Scientist: The target is a collagenase-like protease from a Bacteroidales bacterium: MFNRGFWDGYYLGRRLGEWSQRHSSSATKRKEFIGIATNYFSNLEVGEFVVQTGEINIGDEIIIMGPTTGVLETCITEIHNNHGKAEKAVKGEVFAVRVPDKIRRNDKLYKLVLNT

The starting nanobody, numbered sequentially along its chain, is: QVQLVESGGGSVQAGGSLRLSCVASGDIFSIKVMGWFRQAPGKEREGVAALVVFDGRPYYADSVKGRFTVSLDNAKNTVYLQMNSLKPEDTALYYCAARNSFKGGWDEVDNYNYWGQGTQVTVSA

Predicted starting complex, target first:
Amino acid sequence: MFNRGFWDGYYLGRRLGEWSQRHSSSATKRKEFIGIATNYFSNLEVGEFVVQTGEINIGDEIIIMGPTTGVLETCITEIHNNHGKAEKAVKGEVFAVRVPDKIRRNDKLYKLVLNT
Amino acid sequence: QVQLVESGGGSVQAGGSLRLSCVASGDIFSIKVMGWFRQAPGKEREGVAALVVFDGRPYYADSVKGRFTVSLDNAKNTVYLQMNSLKPEDTALYYCAARNSFKGGWDEVDNYNYWGQGTQVTVSA
């Protein structure tokens, strides 16, 4: 219902070298496209996104990318959809997450997944 | 519709503490921000504290930072305002408020859709 979450505290700016450099040599991660940003509320630092494919879950590492925004990386600690707190968001749903830096409409949302 | 009911107001000496409660009921799944406002006689209603519901982030007016703490108990649908080190200038009618949008600042009265009846806090010197 009402819920308290915690932003994991990092955003922005993991350099691409950090991703490629120190993941396990037996496991690599890839970006899976999930959807796009639909709104940003700068006063409260909230980004809204729509899921266009797949799903997003609490605990997922996400990347937000856009031509002006650059690359922002964060972790999903809470999901809020049109029906309140949720454990995940699926195709067609809009969800909110804290984003401490400005993002722009149509910025792309990815999640990091292990290669299979 | 959302209903908000405050409690916990009263009279206290300067330096004392009070804890306000606000129970939310009705269509509470739509609530995105909960706030506390206050209005002293002859003054405009002003923001005291607010909390973004889904991640628990608090906001405070400068005049209360370090003295007041806003918190949420999801199991009880209740937001609290713990008021410590109270001063006579904290005397006011305190309102709980809720809104269903993230638009605008946390302390903007016009952004809040639902309001409680208020609970009086009186701090004597």

Colleague: All structures and binding effects here are computed predictions, presumably reasonable guesses but not measurements.

Scientist: How does a candidate with Phe29Ser, in CDR1, bind compared with the starting design?

Colleague: It is predicted to bind about as well, so the starting design remains the current lead. Phe29 rests against the target's His83 and Gly84, while serine only grazes them and His80, and the pose shifts. That suggests the ring is dispensable.

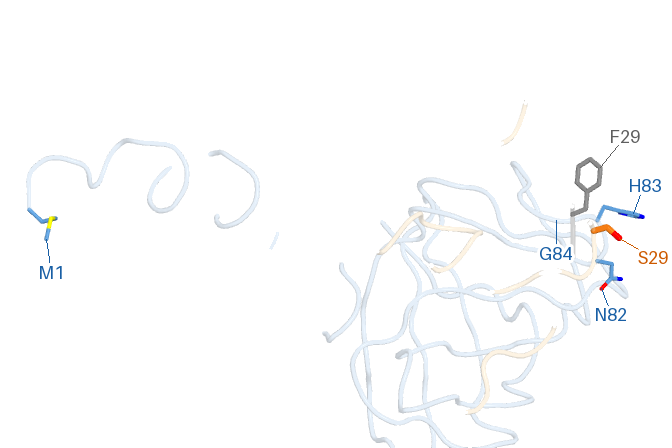
Phe29Ser is shown with the old side chain gray, the new one orange, and target residues including His83 and Gly84 blue. In every panel, a dashed line is a polar contact in that particular model; the text counts only contacts that most of the models share.

Scientist: What is the effect of Arg57Lys, in CDR2?

Colleague: Favourable: predicted binding improves, and this becomes the current lead. Arg57 hydrogen-bonds to the backbone of target Leu44 and lies against target Arg98, another positive charge. Lysine loses that bond and stays beside Arg98, but the binder's Asp55 gains a salt bridge to Arg98, and its Phe54 reaches target Glu78. The smaller side chain may let those neighbours settle in.

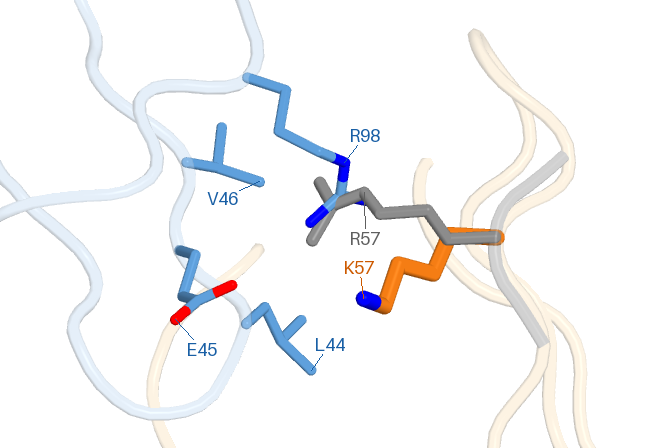
Arg57Lys is shown with target Leu44, Glu45, Val46 and Arg98.

Scientist: Any binding penalty from Tyr59Trp/Phe102His/Lys103Met, across CDR2 and CDR3?

Colleague: Yes, a large predicted penalty. In the current lead, Tyr59 lies against target Leu44 and hydrogen-bonds to its backbone. Phe102 covers the target's hydrophobic Phe41, Leu44, Val46 and Ala96, and Lys103 also meets Phe41. The candidate has no reliable pose. A more polar histidine may suit that patch poorly, but no single edit can be blamed.

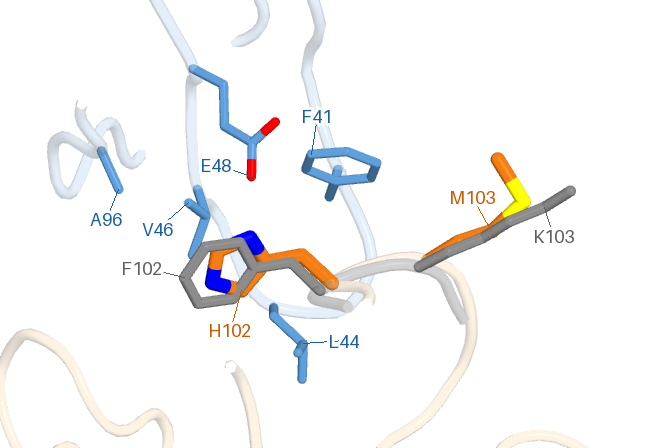
Phe102His/Lys103Met is shown with target Phe41, Leu44, Val46, Glu48 and Ala96.

Scientist: What should I expect from Phe54Tyr, in CDR2?

Colleague: It is expected to diminish binding sharply. Phe54 sits among the target's Val46, Glu78, His80, Ala96 and Val97, and with tyrosine the binder cannot be placed with confidence. Perhaps the site is selective about shape and has no room for the added hydroxyl.

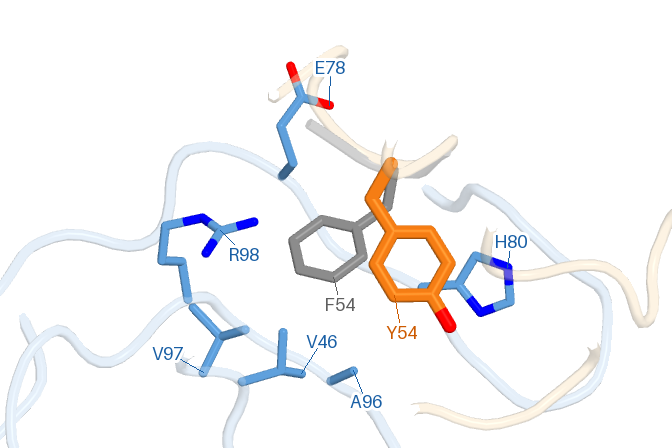
Phe54Tyr is laid onto the earlier design's pose, with target residues including Val46, Glu78, His80 and Val97.

Scientist: How does Phe29Trp/Arg99Met/Phe102Gly, in CDR1 and CDR3, compare with the current lead?

Colleague: It is predicted to bind far more weakly, and no dependable pose emerges. Beforehand, Phe29 only skims target His80, His83 and Gly84, and Arg99 skims target Leu44. Glycine strips away the ring that covers the hydrophobic patch, which is a plausible cause, though the edits are not separated.

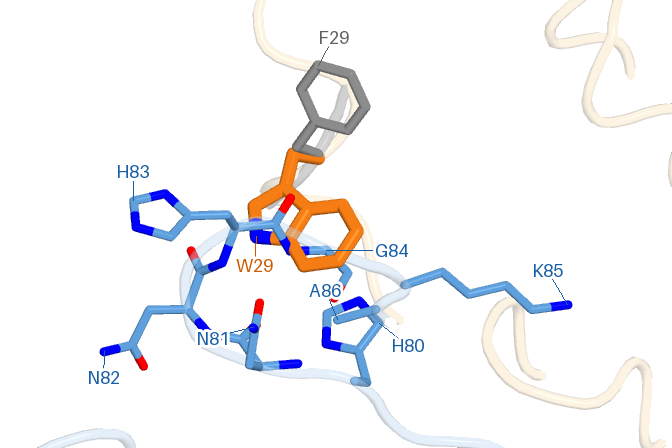
Phe29Trp is laid onto the earlier design's pose, beside target residues His80 through Ala86.

Scientist: How would you characterise Phe102Tyr?

Colleague: Neutral: modelled binding is about the same, so phenylalanine stays. Tyrosine keeps the hydrophobic contacts and adds target Glu48. Elsewhere, the binder's Phe29 settles on target Gly84, its Tyr59 hydrogen-bonds to target Arg98, and its Phe54 trades target Glu78 for Arg98. These changes bring no evident net gain.

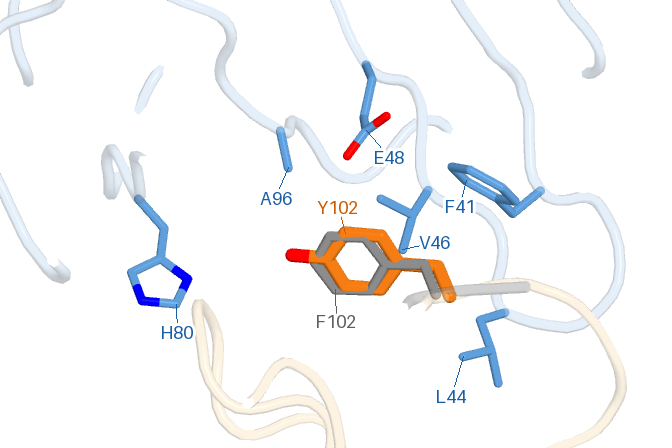
Phe102Tyr is shown with target Phe41, Leu44, Val46, Glu48, His80 and Ala96.

Scientist: Does Tyr59Thr carry a penalty?

Colleague: Yes, a heavy one is predicted, with no trustworthy pose. Threonine has a hydroxyl too, but is probably too short to reproduce tyrosine's packing and backbone hydrogen bond with target Leu44.

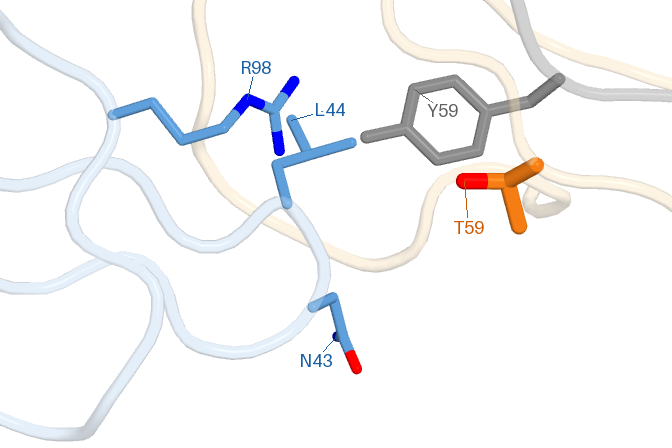
Tyr59Thr is shown with target Asn43, Leu44 and Arg98.

Scientist: What is the expected effect of Lys32Thr, in CDR1?

Colleague: It is expected to enhance binding, and it joins Arg57Lys in the current lead. Lysine brushes target Glu48 and His80, and threonine brushes only His80. The binder's Phe102 now packs against His80, while its Phe54 exchanges target Ala96 for Ile79. The benefit may be indirect, with a shorter side chain letting both rings seat better.

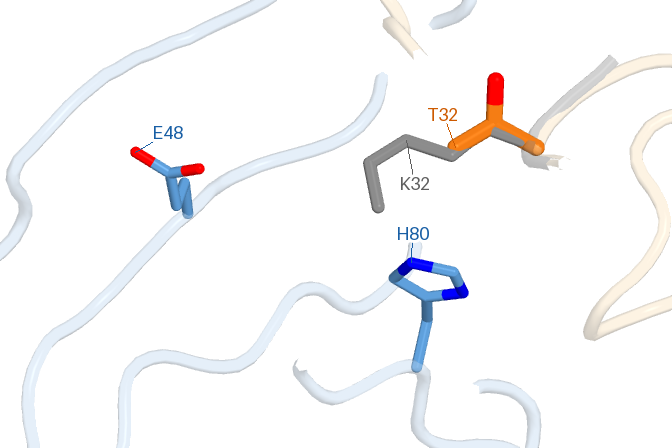
Lys32Thr is shown with target Glu48 and His80.

Scientist: How does the Lys103Asp candidate bind?

Colleague: More weakly than the current lead, by prediction, so lysine stays. Both residues lie against target Phe41, so the contacts alone don't explain it. Lysine's long, positively tipped chain may suit an aromatic ring better than a short carboxylate does.

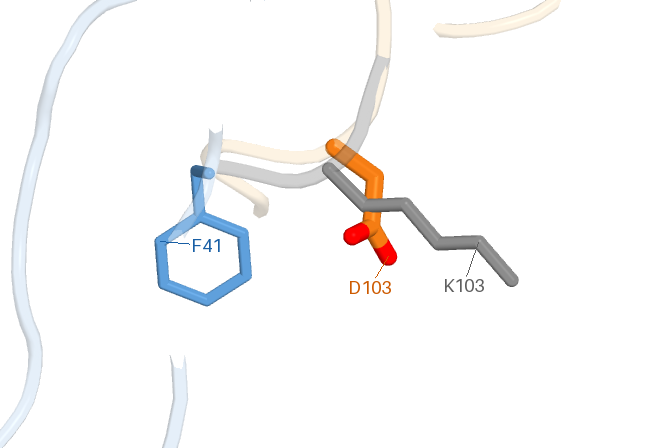
Lys103Asp is shown with target Phe41.

Scientist: What does Phe29Ser/Ile31Met/Asn113Asp do, in CDR1 and CDR3?

Colleague: Predicted binding improves, and all three edits enter the current lead. Position 29 keeps a backbone-to-backbone hydrogen bond with target Gly84, which needs no ring. Position 31 still just grazes target His80, and 113 has no lasting contact before or after. Nothing there accounts for the gain or singles out one edit.

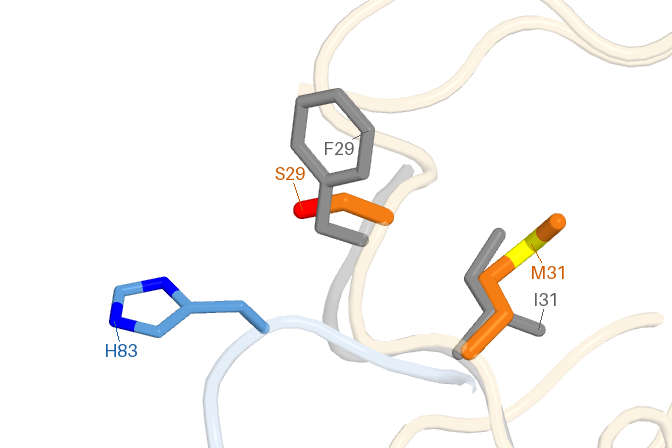
Phe29Ser/Ile31Met is shown with target His83.

Scientist: Any penalty from Phe102Tyr on this background?

Colleague: Yes, a large predicted penalty. Tyrosine keeps target Phe41, Leu44, Val46 and Ala96 but loses His80, and the binder's Phe54 slips from target Ile79 back to Ala96. The earlier background, where this edit is neutral, has neither of those contacts to lose. The hydroxyl may therefore disturb the arrangement that arrives with Lys32Thr.

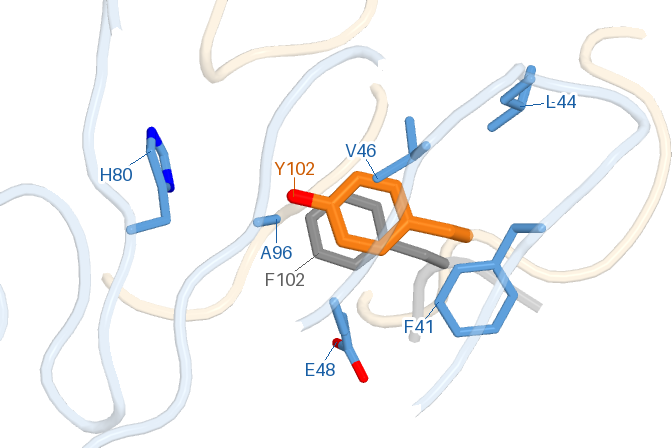
Phe102Tyr is shown with target Phe41, Leu44, Val46, Glu48, His80 and Ala96.

Scientist: What do you expect from Asp110Lys, in CDR3?

Colleague: Essentially no effect on predicted binding, so aspartate stays. Neither residue makes steady contact with the target, which probably explains why reversing the charge matters little.

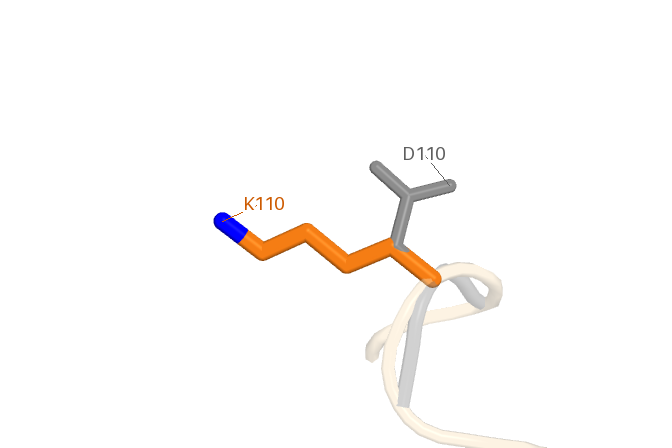
Asp110Lys is shown with no target residue close enough to draw.

Scientist: How does Phe54Ile compare with the current lead?

Colleague: It is predicted to bind far more weakly. Phenylalanine touches target Glu78, Ile79, His80 and Val97, whereas isoleucine keeps only Val97 and picks up Val46 and Ala96. The binder's Ser29 loses its bond to target Gly84, and its Asp55 moves its packing from target Glu78 to Arg98. A new salt bridge from binder Lys57 to target Glu45 doesn't compensate. Hydrophobicity alone seems insufficient without the ring's flat shape and reach.

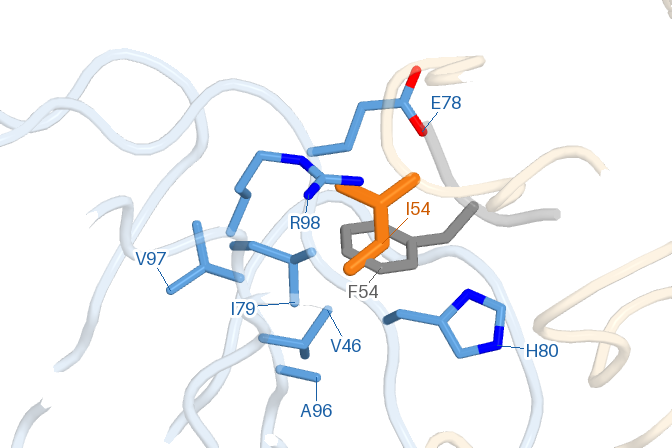
Phe54Ile is shown with target residues including Val46, Glu78, Ile79, His80, Ala96 and Val97.

Scientist: What is the effect of Gly105Arg, in CDR3?

Colleague: Neutral: computed binding hardly changes, and glycine stays. Arginine lies against target Asn43, which glycine scarcely reaches. The cost of ordering a long, flexible side chain may cancel the added contact.

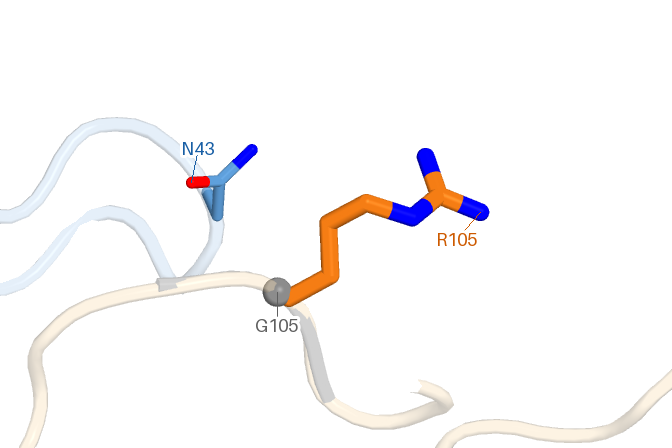
Gly105Arg is shown with target Asn43.

Scientist: Is there a penalty for Val33Ile, in CDR1?

Colleague: Yes, a severe one is predicted, and the pose becomes uncertain. Valine only brushes target Leu44, so its contacts don't explain the size of the loss. The extra methyl group might crowd the interface or the neighbouring binder loops.

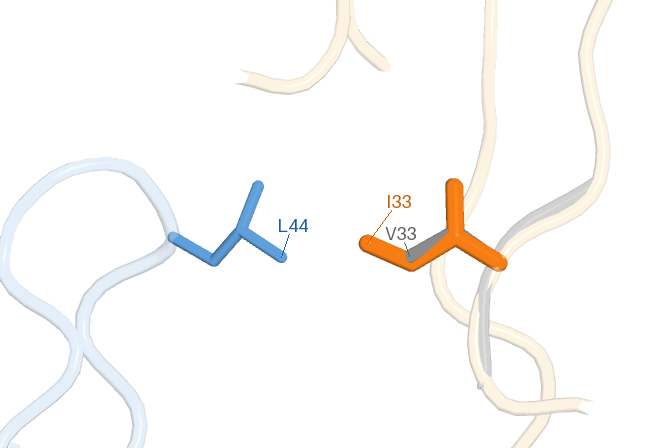
Val33Ile is laid onto the earlier design's pose, beside target Leu44.

Scientist: Which design is best overall?

Colleague: The one carrying Phe29Ser/Ile31Met/Lys32Thr/Arg57Lys/Asn113Asp. It is predicted to bind far better than the start, with a confidently modelled interface. Its sequence is: QVQLVESGGGSVQAGGSLRLSCVASGDISSMTVMGWFRQAPGKEREGVAALVVFDGKPYYADSVKGRFTVSLDNAKNTVYLQMNSLKPEDTALYYCAARNSFKGGWDEVDNYDYWGQGTQVTVSA

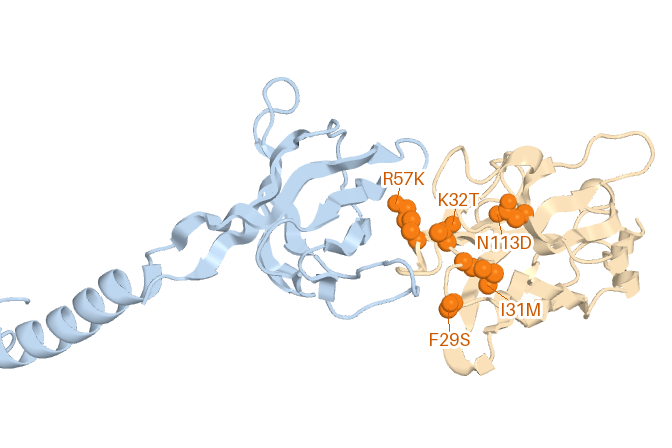
The whole final complex is shown with the target pale blue, the binder pale orange, and side chains that differ from the start as orange spheres.

Scientist: So what does this target want from a binder?

Colleague: The predictions favour three aromatic anchors. Phe54 lies on target Glu78, Ile79, His80 and Val97. Phe102 covers target Phe41, Leu44, Val46, His80 and Ala96. Tyr59 offers target Leu44 both a ring and a hydrogen bond.

Around them, they favour Asp55 pairing with target Arg98, lysine over arginine at binder position 57, threonine over lysine at 32, and lysine over aspartate at 103, beside target Phe41. Position 29 bonds to target Gly84 through its backbone, so serine is enough.

They argue against tyrosine or isoleucine at 54, threonine at 59, isoleucine at 33, and tyrosine at 102 once that ring reaches target His80. Even one added hydroxyl or methyl group near the anchors can cost much predicted affinity, while the larger changes at 105 and 110 make little difference.